# Tuning a minibinder against a YtkA-like protein

The target is a YtkA-like domain-containing protein from Kyrpidia: MQRRWVWTGVSLSVAAGLLAGCGQTAAPSHTDQSQGNPGTSASSTDMTMDSGMNMDQQFDIAFSTDPPGPVKANQPVKLIEKVSKKGTPISGAYIKLEIWKDGDSKHEMVDVVEGPSGTYTVEKTFDKPGLYHVTLHTTALGFHEMPTKNIEVQ

The starting design is a 70-residue minibinder: QFNFEEFRAKYGKLKSPVYDRMEDMYEDLVKVAEEKGMSEEEKNKFVNAHMMAILAGAKRRYPDFFAKAQ

Structure prediction before any mutation:
């Protein structure tokens, strides 16, 4: 289904800022506490099968949560994606997070807000405990990469 | 080069999250181009470039889904 957040973030940023040329996401919606936690990249390793199959990857994707560690059901958590190539942050990526509970055939598509230094975030609340999968659809530099990560929700 | 109507005709009946998220991203990219004030030519190039990259990536990630429709 369509995401109302995409409308608000994209439209408002274009109207409010002088940053129309900064890649659609430079607007006030980037003021979403875009710093994230410097230590949140630690959870980027909880999914490994996808990275082994993407031998022609054109950029690096890291995934983490704030707070780190197991996610609590019914409590907000910040999902954090960092995009880089050889250590250089990549801005202006088109990102969608595909999220579903293990075994669920219905997958949710979630928009992110671009912050500084190749960081993209969204706040999410998981309603039920269980294993969730997050596919990080990331389009940048003319390529689309989509690694899948796991989130344990308690 | 990306033709969404052909994509829908081939994959839309499979009732799959792969199709659903491709459709969502296509519609979203069209809206992004419009909000940025792109001309029709710029919009078509923008959407096509993104959707071609997305399709190629999706085929690499979910080869079984795309094989079922062929």
């Amino acid at each position: 289904m369509q995401r109302r957040w995409v409308w608000t973030g994209v439209s408002l940023s274009v109207a409010a800022g002088l940053l129309a040329g900064c890649g659609q996401t430079a607007a006030p919606s980037h003021t979403d506490q875009s710093q994230g936690n410097p230590g949140t990249s630690a959870s980027s390793t909880d999914m490994t099968m996808d990275s082994g199959m993407n031998m022609d990857q054109q950029f690096d994707i890291a995934f983490s949560t704030d707070p780190p560690g197991p996610v609590k059901a019914n409590q907000p958590v910040k999902l954090i994606e960092k995009v880089s190539k050889k250590g250089t942050p990549i801005s202006g990526a088109y990102i969608k997070l595909e999220i579903w509970k293990d075994g669920d055939s219905k997958h949710e598509m979630v928009d992110v807000v671009e912050g500084p230094s190749g960081t993209y975030t969204v706040e999410k609340t998981f309603d039920k405990p269980g294993l969730y999968h997050v596919t990080l659809h990331t389009t940048a530099l003319g390529f689309h990469e989509m690694p899948t990560k796991n989130i344990e929700v308690q | 080069q990306f033709n969404f109507e052909e994509f829908r005709a081939k994959y839309g009946k499979l009732k799959s999250p792969v199709y659903d998220r491709m459709e969502d991203m296509y519609e979203d990219l069209v809206k992004v181009a419009e909000e940025k004030g792109m001309s029709e030519e710029e919009k078509n190039k923008f959407v096509n470039a993104h959707m071609m990259a997305i399709l190629a990536g999706a085929k690499r990630r979910y080869p079984d889904f795309f094989a079922k429709a062929q």

The site lies mostly on the target's strands. The binder's second helix meets target Tyr94, Lys96, Glu98 and Met109, while its third helix runs past target Phe143, His144 and Met146. The surface mixes aromatic rings and methionines with charged groups.

All structures and outcomes here are model predictions, and none comes from an experiment. Each trial is compared with the parent sequence, the best design so far, and its swaps carry forward only if they improve on it.

## 1. R21Y, H50E and A53K

Together, R21Y, H50E and A53K are expected to reduce affinity sharply. In the parent sequence, Arg21 forms a salt bridge with target Glu98, while His50 and Ala53 rest on target Tyr94 and Phe143. Putting charges beside those rings may be costly, but the variant cannot be placed reliably, and no single swap can be blamed.

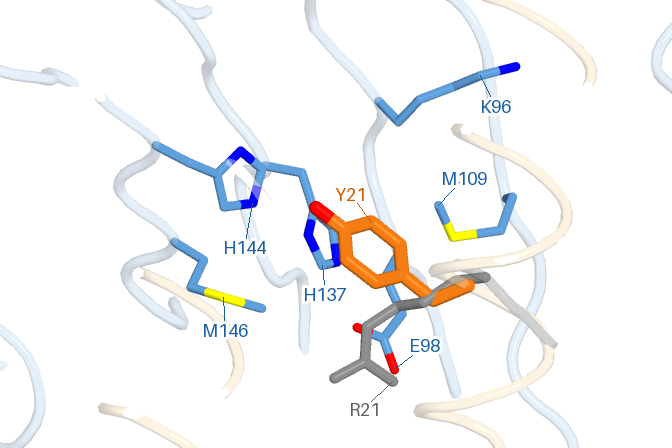
R21Y overlaid on the earlier pose near target Glu98 and Met109, with the old side chain gray, the new one orange and target residues blue. In every panel, a dashed line is a polar contact in that particular model; a bond that most other predictions lack is treated as absent in the text.

## 2. D28K

A large drop in affinity is predicted for D28K. Binder Asp28 hydrogen-bonds to target Tyr94 and forms a salt bridge with target Lys96. The variant's placement is uncertain, but reversing the charge plausibly turns attraction to Lys96 into repulsion.

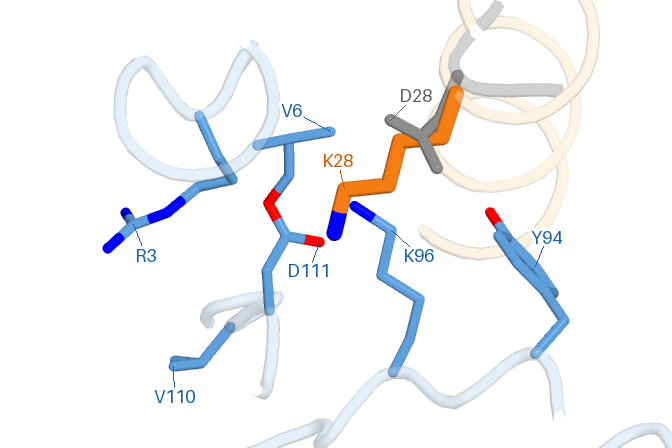
D28K overlaid on the earlier pose, with target Tyr94, Lys96 and Asp111.

## 3. R60F

R60F is expected to reduce affinity greatly. Binder Arg60 donates a hydrogen bond to the backbone of target His144, which a phenyl ring cannot do. That may explain the loss, though there is no dependable structure of the variant to check.

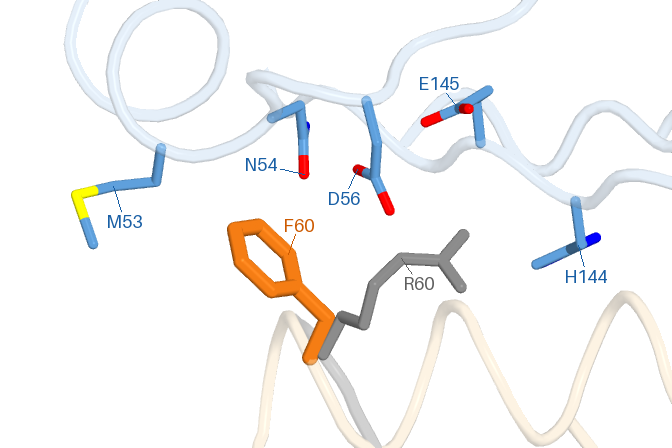
R60F overlaid on the earlier pose, beside target His144 and Glu145.

## 4. M25Y, A53L and I54L

With M25Y, A53L and I54L, predicted affinity falls steeply. Binder Met25 normally nestles among target Tyr94, Lys96, Met109 and His137, while binder Ala53 and Ile54 touch nearby rings. A rigid tyrosine may not fit where methionine bends, but the new pose is unresolved and the swaps' effects cannot be separated.

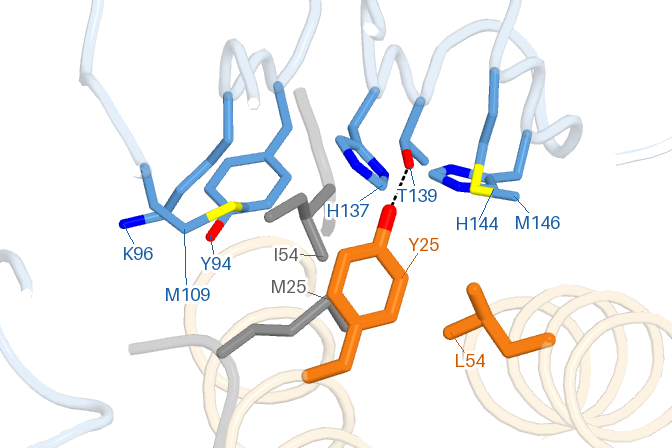
M25Y and I54L among target Tyr94, Lys96, His137 and His144.

## 5. D24Y

D24Y is expected to enhance affinity greatly, and it joins the parent sequence. On the second helix, Asp24 touches only target Met109, whereas tyrosine also lies against target Lys96. The binder shifts, bringing its Ala53 to target Gly142 and taking its Arg21 off Met109. An uncharged side chain probably suits the greasy methionine better than a carboxylate does.

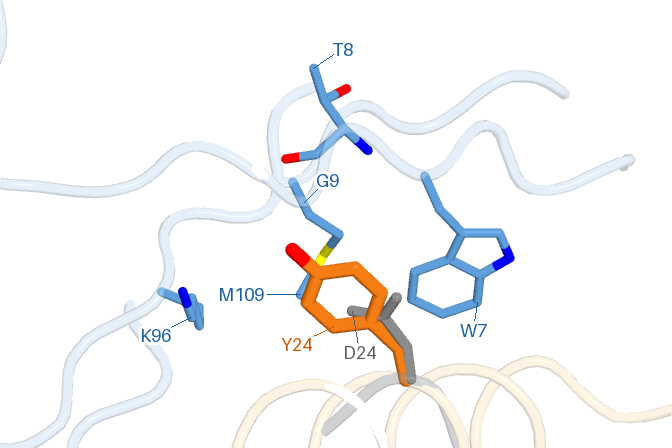
D24Y near target Lys96 and Met109, with the old binder overlaid on the new pose.

## 6. G12K, K15Q and A58M

Combining G12K, K15Q and A58M is expected to enhance affinity, so all three carry forward. Binder positions 12 and 15 have no lasting contact with the target before or after. On the third helix, Ala58 only grazes target Met146, while the longer methionine settles against it. Binder Asp28 also gains packing against target Tyr94. Fuller packing is a plausible cause, although this trial isolates none of the swaps.

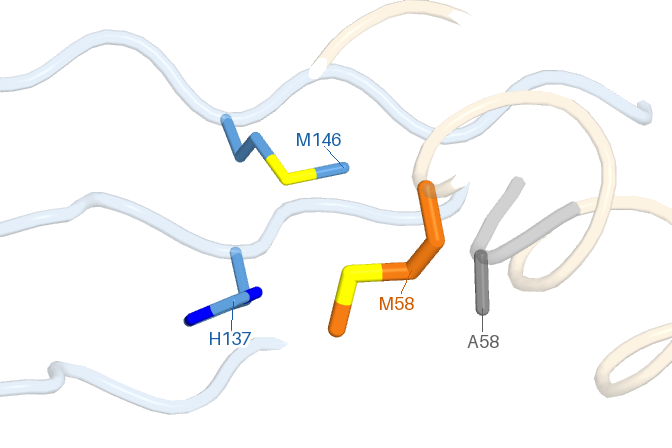
A58M beside target His137 and Met146.

## 7. R21S

Predicted affinity rises with R21S, which is kept. Serine gives up the salt bridge to target Glu98 and touches target Met109 instead. As the pose adjusts, binder Pro17, Met25 and Met58 gain contacts with target His107, Lys96 and His137, respectively. Removing the long arginine seems to let the helices seat better, outweighing the lost charge pair.

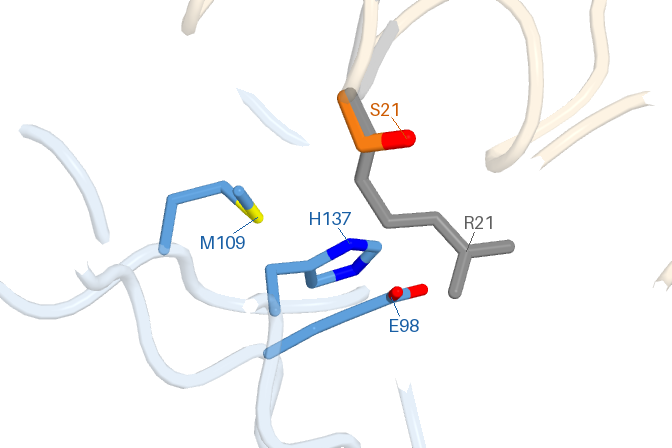
R21S with target Glu98, Met109 and His137.

## 8. A53H

A53H is expected to reduce affinity severely. Binder Ala53 sits on target Phe143. Histidine leaves that ring for target Gly142 and hydrogen-bonds to its backbone. The new bond apparently cannot make up for the added bulk and lost packing.

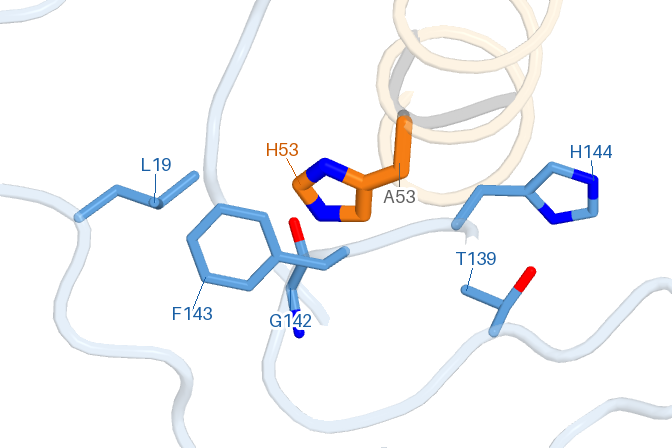
A53H beside target Gly142 and Phe143.

## 9. G57S

G57S leaves predicted affinity about the same and is not kept. Binder Gly57 hardly reaches the target, while serine touches target His144 and hydrogen-bonds to its backbone. Binder Arg60 loses its own bond to that backbone, however, so the swap may simply trade one donor for another.

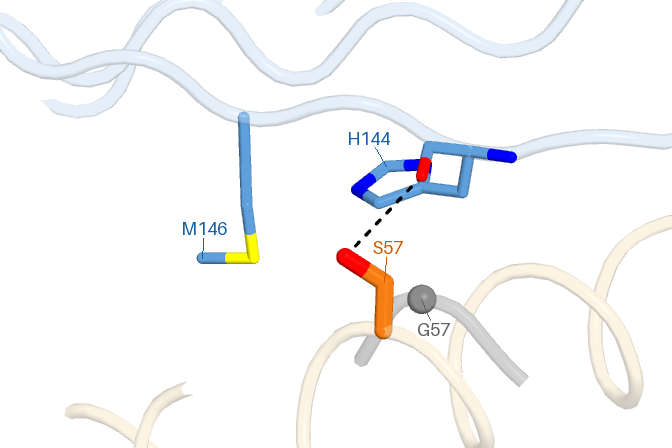
G57S near target His144 and Met146.

## 10. P17Q, R61Y and D64H

The trio P17Q, R61Y and D64H is expected to reduce affinity substantially. Binder Gln17 adds a hydrogen bond to target His107, binder Tyr61 adds one to target Glu145, and position 64 stays out of steady contact. Meanwhile, binder Met58 slips off target His137. These contacts do not readily explain so large a loss.

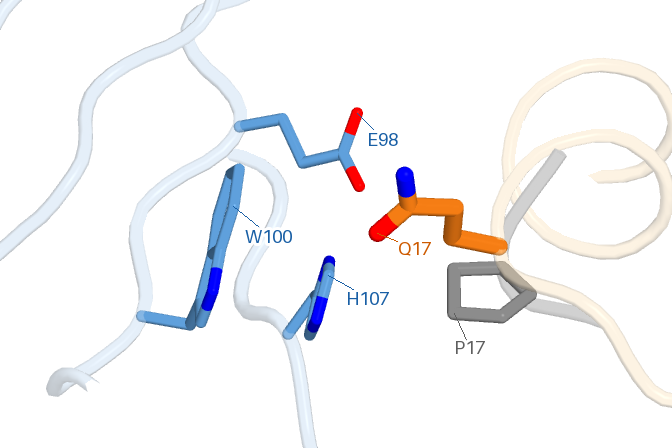
P17Q with target Glu98, Trp100 and His107.

## 11. D28W

Much weaker binding is predicted for D28W. Tryptophan still lies against target Tyr94 and Lys96, but the hydrogen bond and salt bridge disappear, and binder Met25 loses its packing with both residues. Taken with D28K, this suggests that the spot needs aspartate's compact, negatively charged side chain.

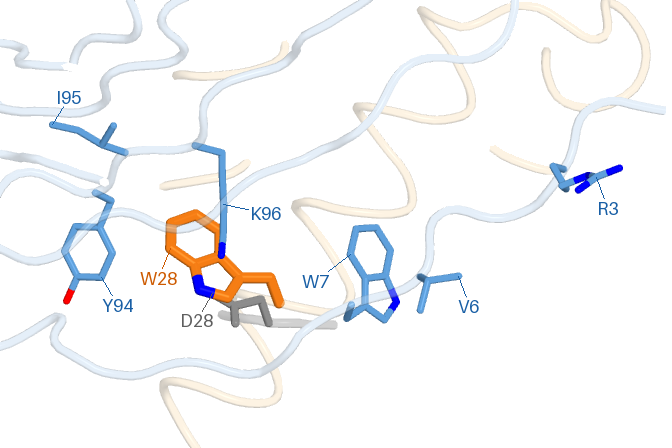
D28W against target Tyr94 and Lys96.

## 12. I54V

I54V is expected to reduce affinity. Both side chains touch target His144, and binder Arg60 even gains a salt bridge to target Glu145. Valine is one carbon smaller and may fill the space less well, though the contacts alone do not show this.

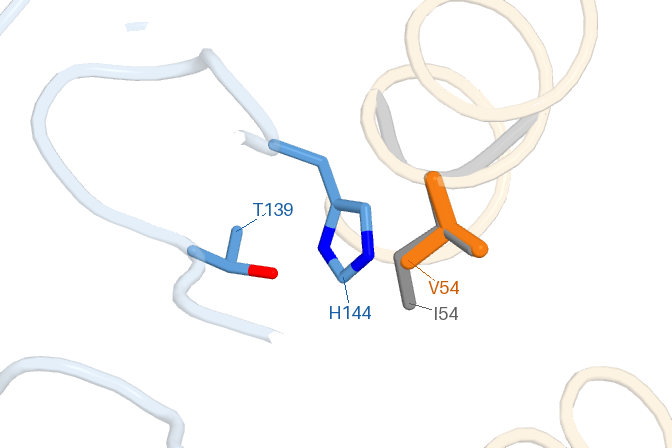
I54V beside target Thr139 and His144.

## 13. Y24V

Y24V makes little difference to predicted affinity, so Tyr24 stays. In the parent sequence, the tyrosine touches target Val6, Lys96 and Met109 and hydrogen-bonds to target Asp111. Valine retains only Met109, which binder Met25 now also reaches. The earlier gain from D24Y therefore probably owes more to replacing aspartate with nonpolar surface than to the ring itself.

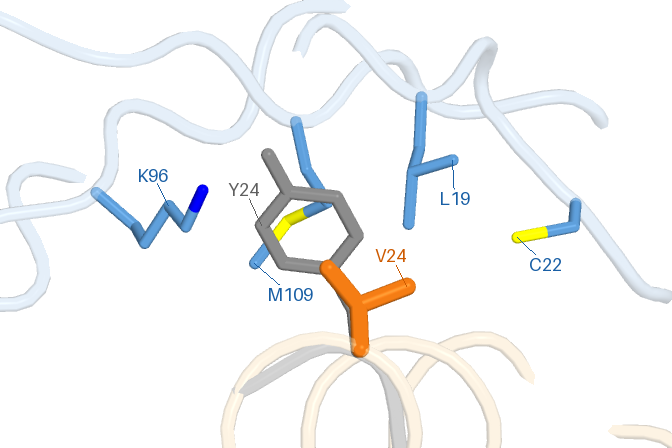
Y24V near target Lys96 and Met109.

## 14. Q15K, A53L and M58D

Q15K, A53L and M58D together are expected to reduce affinity heavily. Binder position 15 remains off the interface. Leu53 exchanges target Phe143 for Thr139 and Gly142, while Asp58 loses target His137 and sets a charge against target Met146. Either bulk at 53 or charge at 58 could be responsible.

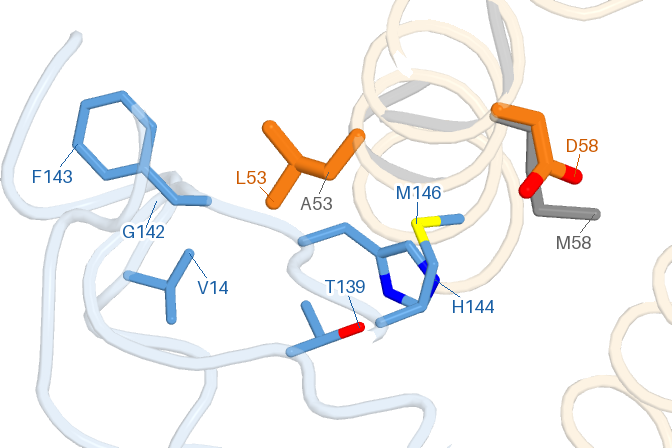
A53L and M58D with target Thr139, Gly142, Phe143 and Met146.

## 15. E27K, A53P and F65Y

Predicted affinity holds roughly level with E27K, A53P and F65Y, and none carries forward. Binder positions 27 and 65 make no persistent target contact. Pro53 keeps target Phe143 and adds Gly142. Unlike histidine or leucine, proline may be compact enough to stand in for alanine.

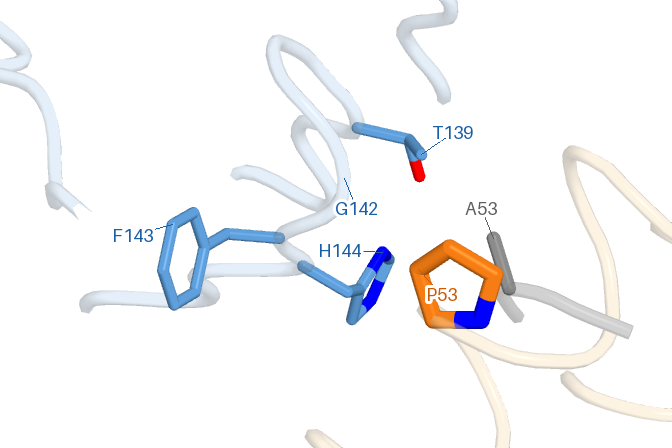
A53P beside target Gly142 and Phe143.

## 16. D64Y

D64Y is expected to leave affinity essentially unchanged and is set aside. The modelled pose differs, but neither side chain on this fourth helix holds a contact with the target, which fits the neutral outcome.

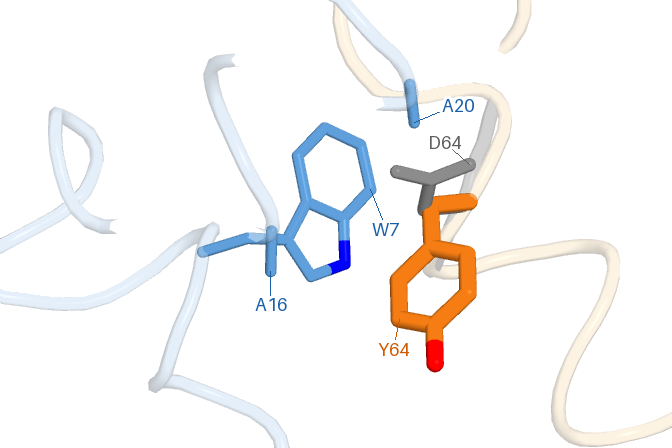
D64Y with target Trp7, Ala16 and Ala20.

## 17. L14V, Q15D and S21Y

Introducing L14V, Q15D and S21Y is expected to reduce affinity sharply. Binder positions 14 and 15 stay outside the interface. Tyr21 keeps target Met109 and hydrogen-bonds to target His137 and His144. However, binder Met25 and Met58 both lose His137, and binder Pro17 loses target His107. The large ring may make its contacts at its neighbors' expense, although the other swaps could contribute.

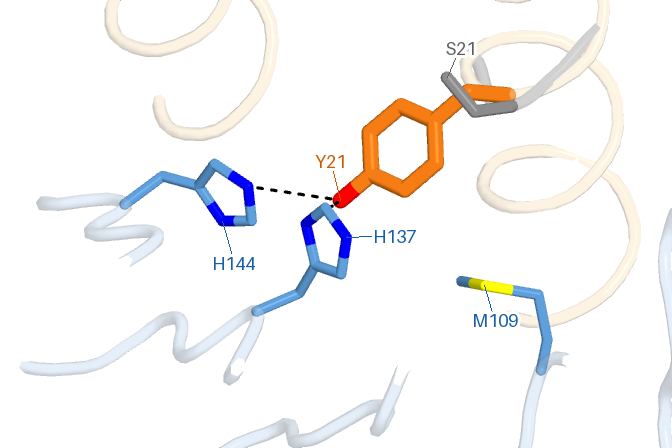
S21Y among target Met109, His137 and His144.

## 18. R61M

No real change in affinity is predicted for R61M, so Arg61 remains. Both side chains lean on target Met146, suggesting that arginine serves here mainly through its hydrocarbon stem.

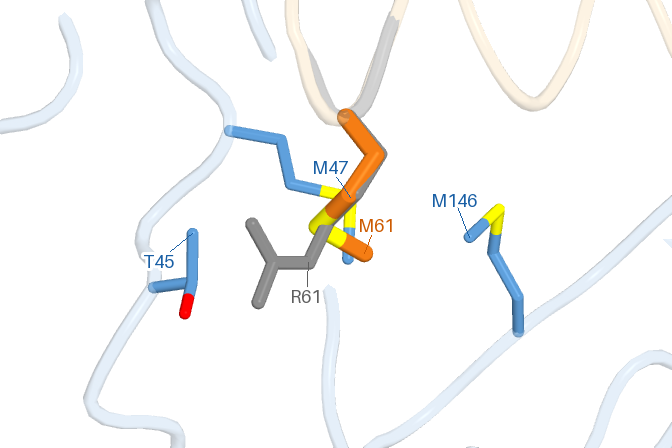
R61M with target Thr45, Met47 and Met146.

## 19. M58N

M58N is expected to bind about as well as the parent sequence and is not adopted. Asparagine keeps target Met146 but loses target His137. Methionine thus appears replaceable, and a neutral side chain that reaches Met146 may be enough.

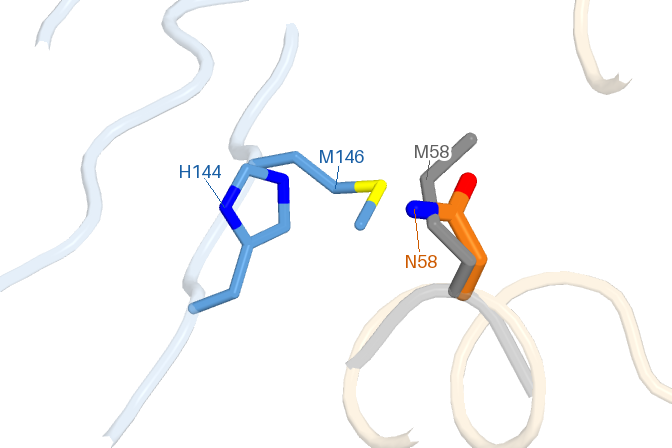
M58N near target His144 and Met146.

## The resulting design

The best design carries G12K, K15Q, R21S, D24Y and A58M, and is predicted to bind far better than the start: QFNFEEFRAKYKKLQSPVYDSMEYMYEDLVKVAEEKGMSEEEKNKFVNAHMMAILAGMKRRYPDFFAKAQ

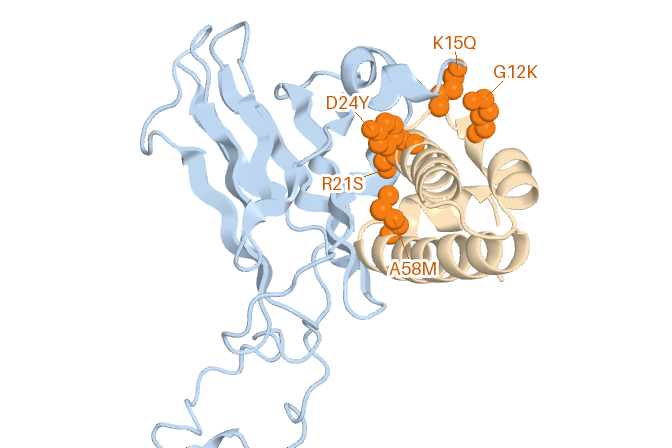
The final complex, with the target pale blue, the binder pale orange and side chains that differ from the start as orange spheres.

## What this target wants

On the binder's second helix, the predictions favor Asp28 paired with target Tyr94 and Lys96, with flexible Met25 packed alongside. Near target Met109, they favor a small residue at 21 and one with nonpolar surface, such as tyrosine or valine, at 24.

On the third helix, they favor a compact residue at 53 against target Phe143, isoleucine at 54 against target His144, and a donor such as Arg60 for the His144 backbone. Binder positions 58 and 61 tolerate some variety in covering target Met146: methionine or asparagine at 58, and arginine or methionine at 61.

The predictions argue against giving up the binder's acid at 28, shortening Ile54, or placing histidine at 53 or phenylalanine at 60. Combined swaps also cast doubt on tyrosine at 21 or 25 and an acid at 58. Above all, they discourage adding a hydrogen bond at the cost of the packing around it.